The binder covers a mostly helical surface of a gammaproteobacterial DNA 5'-3' helicase, where a strip of hydrophobic side chains runs between charged ones. It is a minibinder of 94 residues in three helices.

Target sequence: MAGNKPFNKQQAEPRERDPQVAGLKVPPHSIEAEQSVLGGLMLDNERWDDVAERVVADDFYTRPHRHIFTEMARLQESGSPIDLITLAESLERQGQLDSVGGFAYLAELSKNTPSAANISAYADIVRERAVVREMISVANEIAESRF

Starting binder: SEEEEEEEKKEEVKEAAQIMKEVIAKLQKIYEEAKEEGKDEETIKKYKEQIDKAKKVLGVILKIIKNPKLLKRFRGSAERILAVMKLILKALDQ

Predicted complex (target, then binder):
Amino acid sequence: MAGNKPFNKQQAEPRERDPQVAGLKVPPHSIEAEQSVLGGLMLDNERWDDVAERVVADDFYTRPHRHIFTEMARLQESGSPIDLITLAESLERQGQLDSVGGFAYLAELSKNTPSAANISAYADIVRERAVVREMISVANEIAESRF
Amino acid sequence: SEEEEEEEKKEEVKEAAQIMKEVIAKLQKIYEEAKEEGKDEETIKKYKEQIDKAKKVLGVILKIIKNPKLLKRFRGSAERILAVMKLILKALDQ
Repeated sequence: MAGNKPFNKQQAEPRERDPQVAGLKVPPHSIEAEQSVLGGLMLDNERWDDVAERVVADDFYTRPHRHIFTEMARLQESGSPIDLITLAESLERQGQLDSVGGFAYLAELSKNTPSAANISAYADIVRERAVVREMISVANEIAESRF
Repeated sequence: SEEEEEEEKKEEVKEAAQIMKEVIAKLQKIYEEAKEEGKDEETIKKYKEQIDKAKKVLGVILKIIKNPKLLKRFRGSAERILAVMKLILKALDQ
């Protein structure tokens, strides 16, 4: 395989050879906004309604964050407080604590979130990114189904 | 200026809406041709579902255009939204 063939740039990684397509390769997301929402809820459970009216678990980009938010919702529904201990115990009962990064990651979320004051703005970012991801998903389905 | 940037992003979202209307029209033509050719029901249902999903996407884009708070929220994604709509149209023009 000669590296100077035009074939190389079209067949190996077609999306990375088109600069405009390369910019669309990574689904839009904001890890910082997601972490701020989850950490904010651990700081102030009373902000639950503000967050829940804006996002659902599937709006989170990473699987760990989807699992964490799902367990927060479960705790809230049961009337249990959401904090580092209760969340870790709930995730452990579901067999998911290690998969979300363990107790250490939950502690990092809590520690690295200074305040829940802007939690609604971060939830709006999480939701906005999820909406754009869905648009991209629909586009890919249509494009892939063409003959 | 902020006003000029917001107007530019609004125009990008408006262009995305126009492209998506054209995409829907092309999908509707494909769907009608599949029915005339006697393609199986599963294939026809698949095209109908694509049209329905495309219409939902258009509805979201139109809501963003009409609501200044939504437009401000999505302005950072306006260029990406437009680029995605252009890729769909290009795929349908083959």

All structures here are computer models, and their effects on binding are predicted, not measured. Each step makes swaps in the incumbent, the best design so far. Residues belong to the binder unless marked as the target's.

## Step 1

Problem: Determine whether the V84I, I88A variant retains, exceeds or falls short of the starting design's binding.

Solution: It is predicted to exceed it, and becomes the incumbent. Both helix 3 positions keep their partners: target L24 and I136 for 84, target A139 and I142 for 88. Elsewhere, L27, I30 and Y47 gain contact with target F147. Redistributing bulk may seat the helices better, though neither swap can be credited alone.

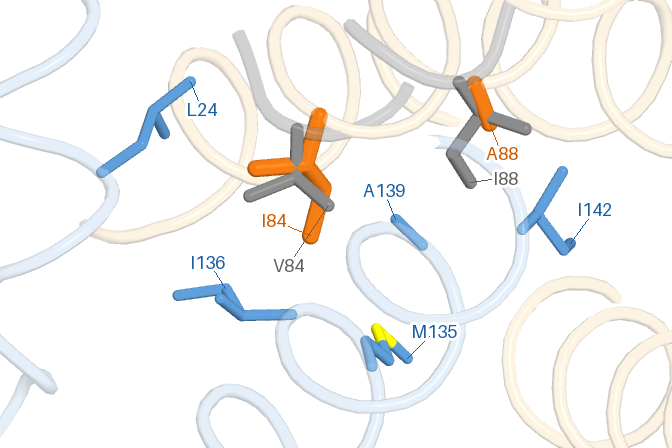
V84I and I88A near target L24, I136, A139 and I142, with old side chains gray, new ones orange and target residues blue. Only one of the repeated predictions is pictured each time, with dashes for its possible hydrogen bonds; the text follows the consensus of the predictions, so the two can differ.

## Step 2

Problem: Do M85R and L92E make the binder bind better?

Solution: No, predicted binding is far worse. On helix 3, M85 grazes target M135 and A139, while L92 rests against target I142 and F147. The variant cannot be placed reliably, plausibly because both swaps bring charge to hydrophobic surface.

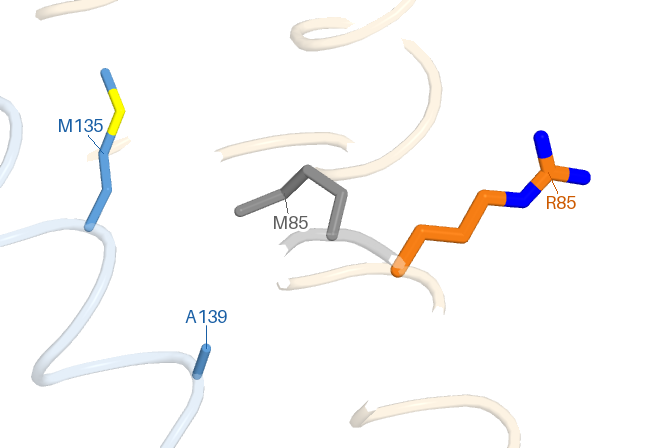
M85R with target M135 and A139.

## Step 3

Problem: Would F74L and I84F leave binding any different from the incumbent's?

Solution: Yes, much weaker in the model. On helix 3, F74 lies against target E128, V131 and V132, whereas leucine finds no lasting contact. F84 keeps target L24 and I136 and adds target N140. Losing the ring at 74 is a likely cost, although crowding at 84 may contribute.

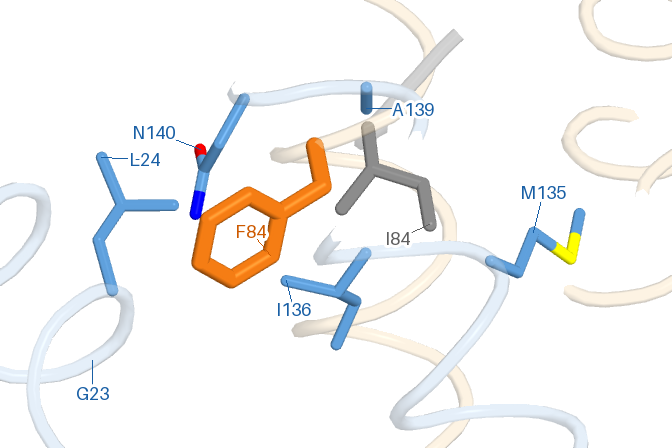
I84F with target L24, I136 and N140.

## Step 4

Problem: Are R73E and I84V expected to increase affinity?

Solution: No; a large decrease is expected. R73, on helix 3, forms a salt bridge with target D124, and glutamate puts a like charge there instead. The shorter V84 keeps target I136 but loses target L24, and the binder shifts. Repulsion and thinner packing could both matter.

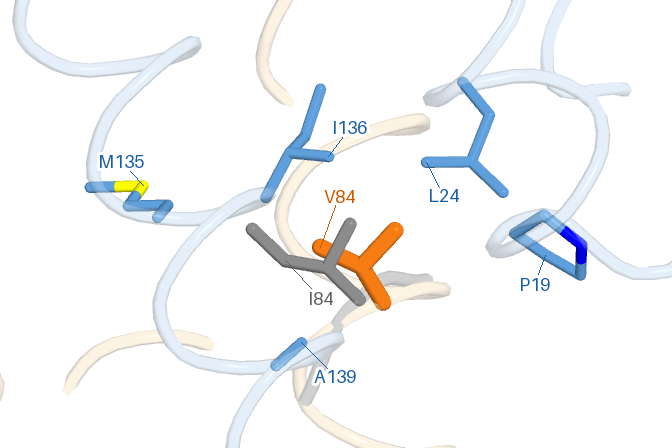
I84V with target L24, M135 and I136.

## Step 5

Problem: What happens to binding with V23I, K53R, S77N and R80N?

Solution: Predicted binding drops sharply. On helix 2, R53 keeps the salt bridge to target E141, adds another to target E134 and hydrogen-bonds to target S137. However, N77 loses serine's hydrogen bond to target E128, N80 has no stable partner, and position 23 stays marginal. The binder moves, so the new polar links may come at the expense of overall fit.

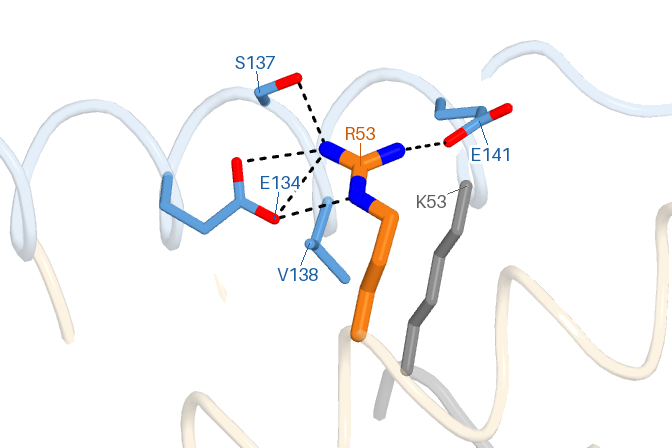
K53R with target E134, S137, V138 and E141.

## Step 6

Problem: Determine whether the A54S, V60T, R80L, L87H variant retains, exceeds or falls short of the incumbent's binding.

Solution: It exceeds it in the prediction, and all four swaps carry forward. On helix 3, two glancing contacts become firmer: L80 settles on target V132 and H87 on target A143. On helix 2, S54 remains peripheral and T60 keeps target M135. Leucine plausibly suits the nonpolar patch better than arginine, but its share is not isolated.

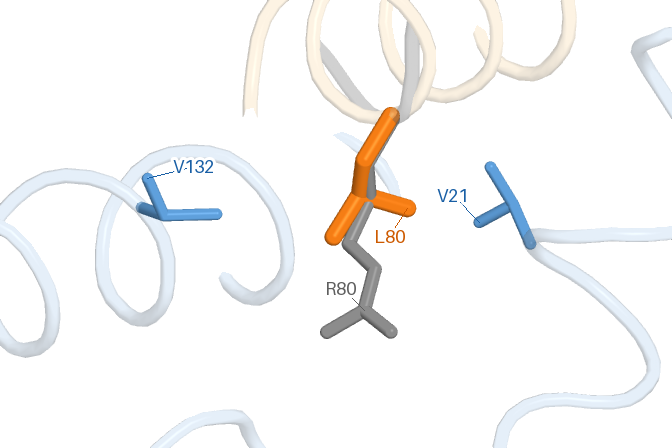
R80L with target V21 and V132, the old binder overlaid on the new pose.

## Step 7

Problem: Would Y47K and S54A change how the binder binds?

Solution: Yes, it is predicted to bind more weakly. On helix 2, lysine still touches target F147, and position 54 still skims target V138 and I142. Q50 loses its hydrogen bond to target S145, and I84 leaves target M135. A flexible, charged chain may partner the target's ring less well than tyrosine does.

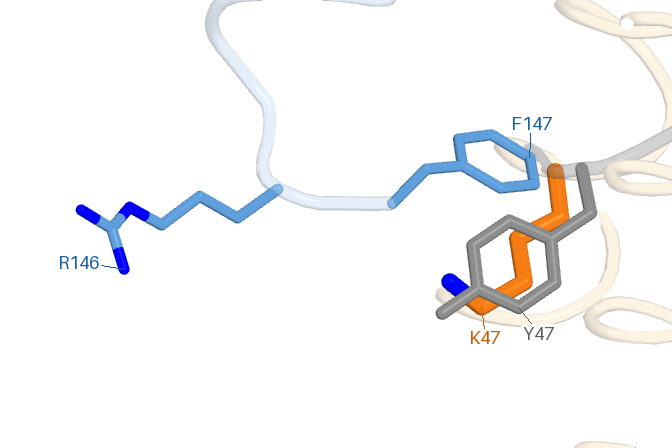
Y47K with target R146 and F147.

## Step 8

Problem: Should V57A and E79Y raise affinity?

Solution: No; essentially no change is expected, and the incumbent stays. On helix 2, A57 keeps target M135 and trades target V138 for target E134. On helix 3, Y79 gives up glutamate's faint contact with target R17. Gains elsewhere around target E141 may offset losses such as R73's salt bridge.

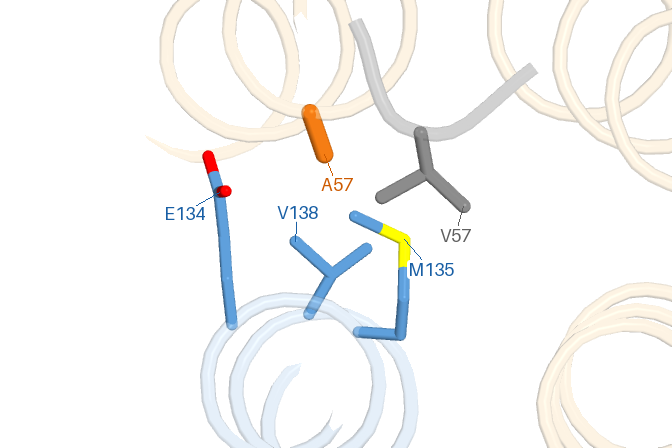
V57A with target E134, M135 and V138.

## Step 9

Problem: Suppose Q50L and R73I are introduced. What happens to binding?

Solution: Predicted binding increases, making this the incumbent. On helix 2, Q50 hydrogen-bonds to target S145 and touches target F147; leucine drops that bond but lies against target E141, I142 and F147. I73 forgoes the salt bridge while contacting target D124 and E128. Added nonpolar packing apparently outweighs two polar links, which compete with water anyway.

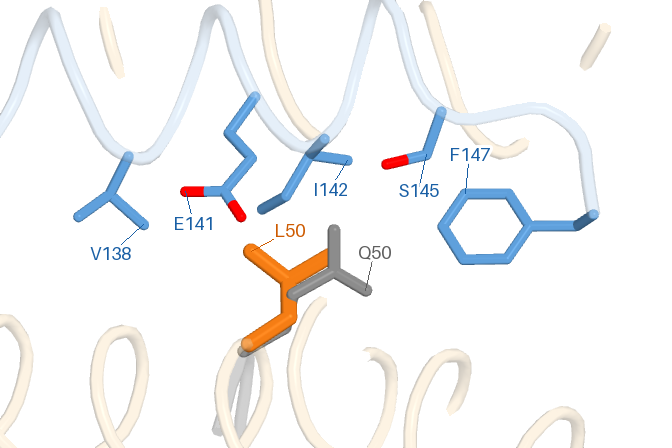
Q50L with target E141, I142, S145 and F147.

## Step 10

Problem: Do L27M and S54D improve binding?

Solution: No, modelled binding is far worse. On helix 1, methionine keeps leucine's partners, target I142 and F147. D54, like serine, only brushes target V138 and I142, and Y47 loses a hydrogen bond to the backbone of target R146. These modest changes hardly explain the drop; a carboxylate stranded beside hydrophobic groups might.

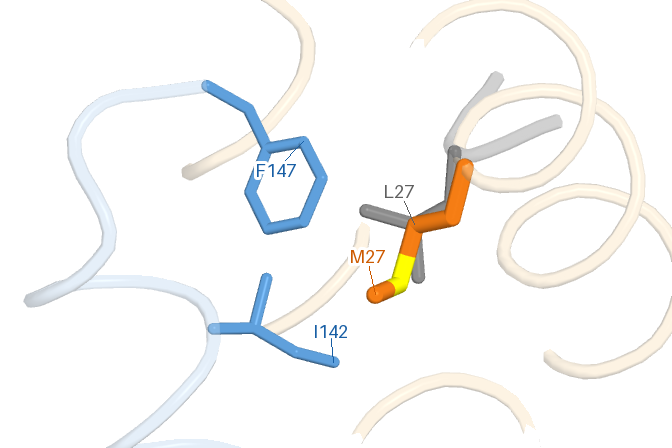
L27M with target I142 and F147.

## Step 11

Problem: Would I30Y and A88M make any difference to binding?

Solution: Essentially none is predicted, so neither is kept. On helix 1, Y30 meets target F147 as isoleucine does. M88 reaches beyond target A139 to target V138 and I142, but L27 loses the latter. The extra bulk seems to redistribute packing without improving it.

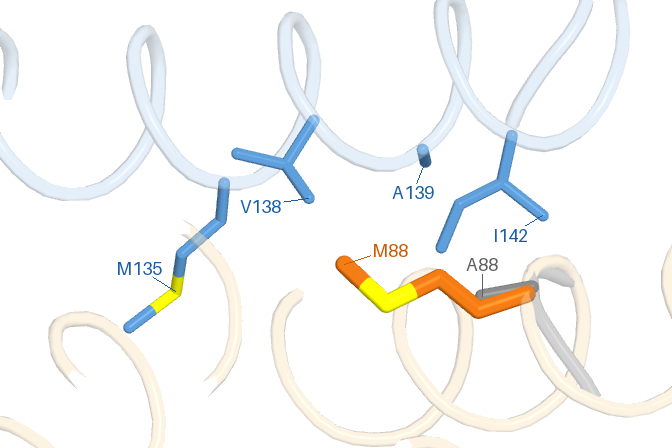
A88M with target V138, A139 and I142, the old binder overlaid on the new pose.

## Step 12

Problem: Are I61T, I73V, F74Y and I81T expected to increase affinity?

Solution: No; a steep decrease is expected. Threonine at 61, on helix 2, nearly lets go of target M135, and at 81, on helix 3, it loses target V132. Y74 leaves target E128 and V131 for target M135, while V73 exchanges target D124 for target I125. Three new hydroxyls probably suit this greasy patch poorly.

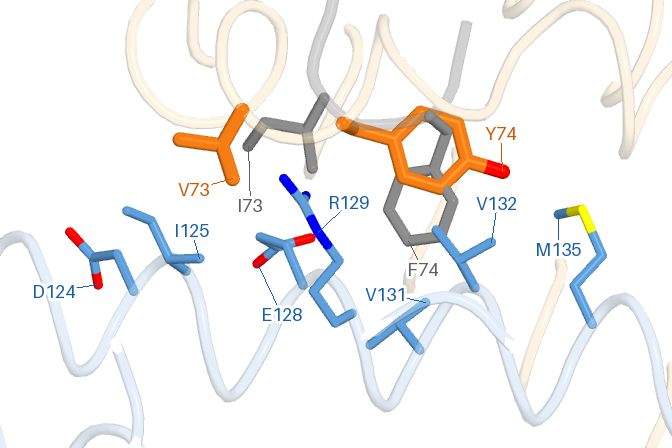
F74Y and I73V with target D124, I125, E128, V131, V132 and M135.

## Step 13

Problem: What becomes of binding after F74L and L92Y?

Solution: It is predicted to fall a long way. L74 loses target V131 and V132 and scarcely reaches target E128. Y92 gains a hydrogen bond to target S145, but the binder shifts, and positions 27, 30 and 92 all lose target F147. This second setback with F74L suggests that the ring matters, though neither step isolates it.

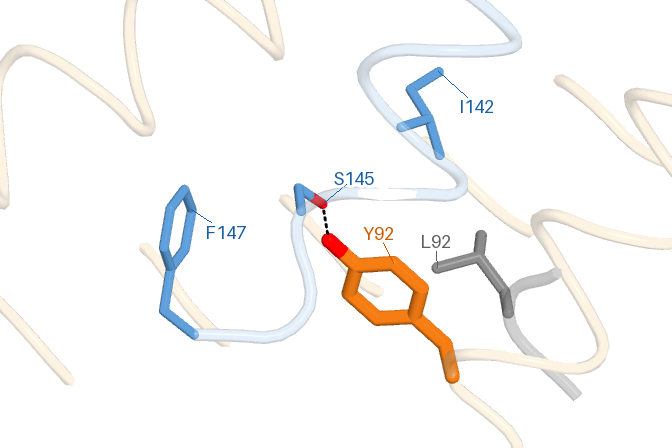
L92Y with target I142, S145 and F147.

## Step 14

Problem: Determine whether the F74W, I81D variant retains, exceeds or falls short of the incumbent's binding.

Solution: It falls far short in the prediction. W74 loses target V131, and D81 loses target V132 while staying against target M135. The binder is displaced, taking L27 and L50 off target I142. Burying aspartate is probably costly, and the larger ring may also fit badly.

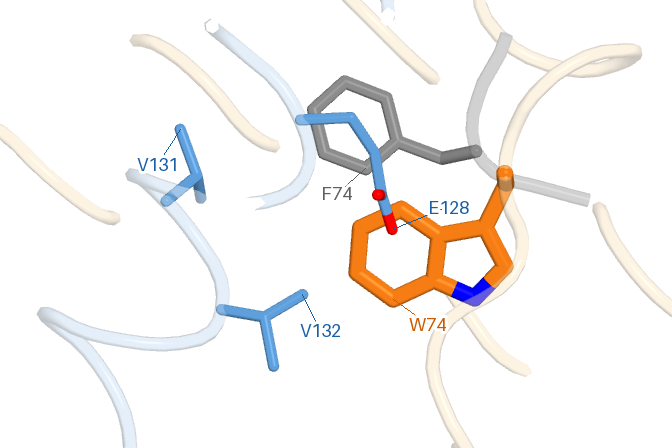
F74W with target E128, V131 and V132.

## Step 15

Problem: Do E12K and I30V strengthen binding?

Solution: No, computed binding stays about the same, and the incumbent stands. Both lie on helix 1. Position 12 has no consistent target contact with either charge, and valine still reaches target F147, which suggests that position 30 tolerates some change in size.

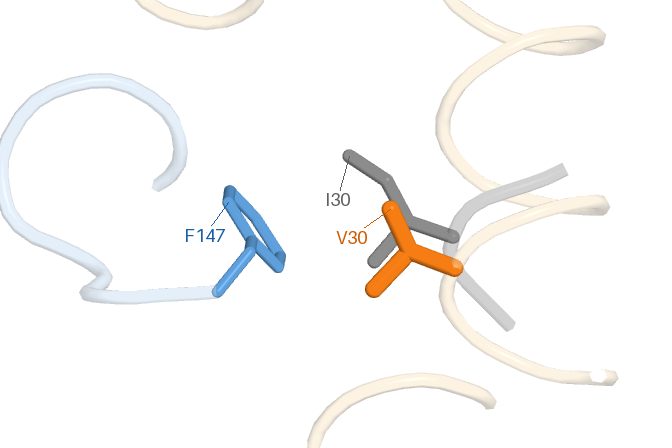
I30V with target F147.

## Step 16

Problem: Would I73V and I81A alter binding relative to the incumbent?

Solution: Yes, it is predicted to be far weaker. V73 again moves from target D124 to target I125. A81 keeps target M135 but loses target V132, and F74 slips off target V131. Alanine adds no polarity, so the result hints that size also matters at 81, although I73V may share the blame.

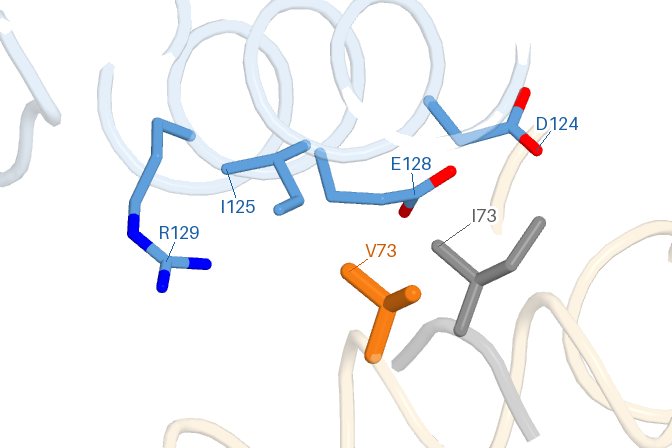
I73V with target D124, I125, E128 and R129.

## What the target wants

The best design comes from step 9 and is predicted to bind far better than the start, with a confidently modelled interface. It carries Q50L, A54S, V60T, R73I, R80L, V84I, L87H and I88A.

Final binder: SEEEEEEEKKEEVKEAAQIMKEVIAKLQKIYEEAKEEGKDEETIKKYKELIDKSKKVLGTILKIIKNPKLLKIFRGSAELILAIMKHALKALDQ

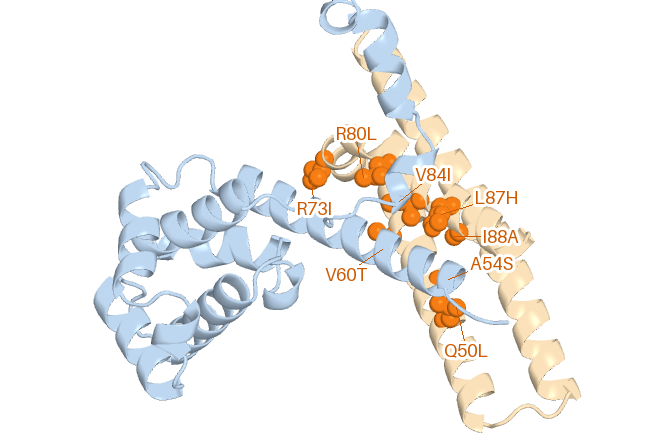
The final complex, with the target pale blue, the binder pale orange and side chains that differ from the start as orange spheres.

Because the swaps come in groups, preferences at single positions are inferences. The predictions favor hydrophobic cover along the target's helix. At one end, that means phenylalanine at 74, leucine at 80 and isoleucine at 61, 81 and 84, spread over target V131, V132, M135 and I136, with I73 alongside. At the other, L27, L50, L92 and the aromatic Y47 gather around target I142 and F147. Polar links remain at the edges, from K53 to target E141, S77 to target E128 and E79 to target R17.

Positions 12, 30, 57, 79 and 88 appear more forgiving. The predictions disfavor new charges beside the hydrophobic strip at 47, 54, 81, 85 or 92, an acid at 73 facing target D124, a smaller or more polar residue at 81, and every tested replacement for F74.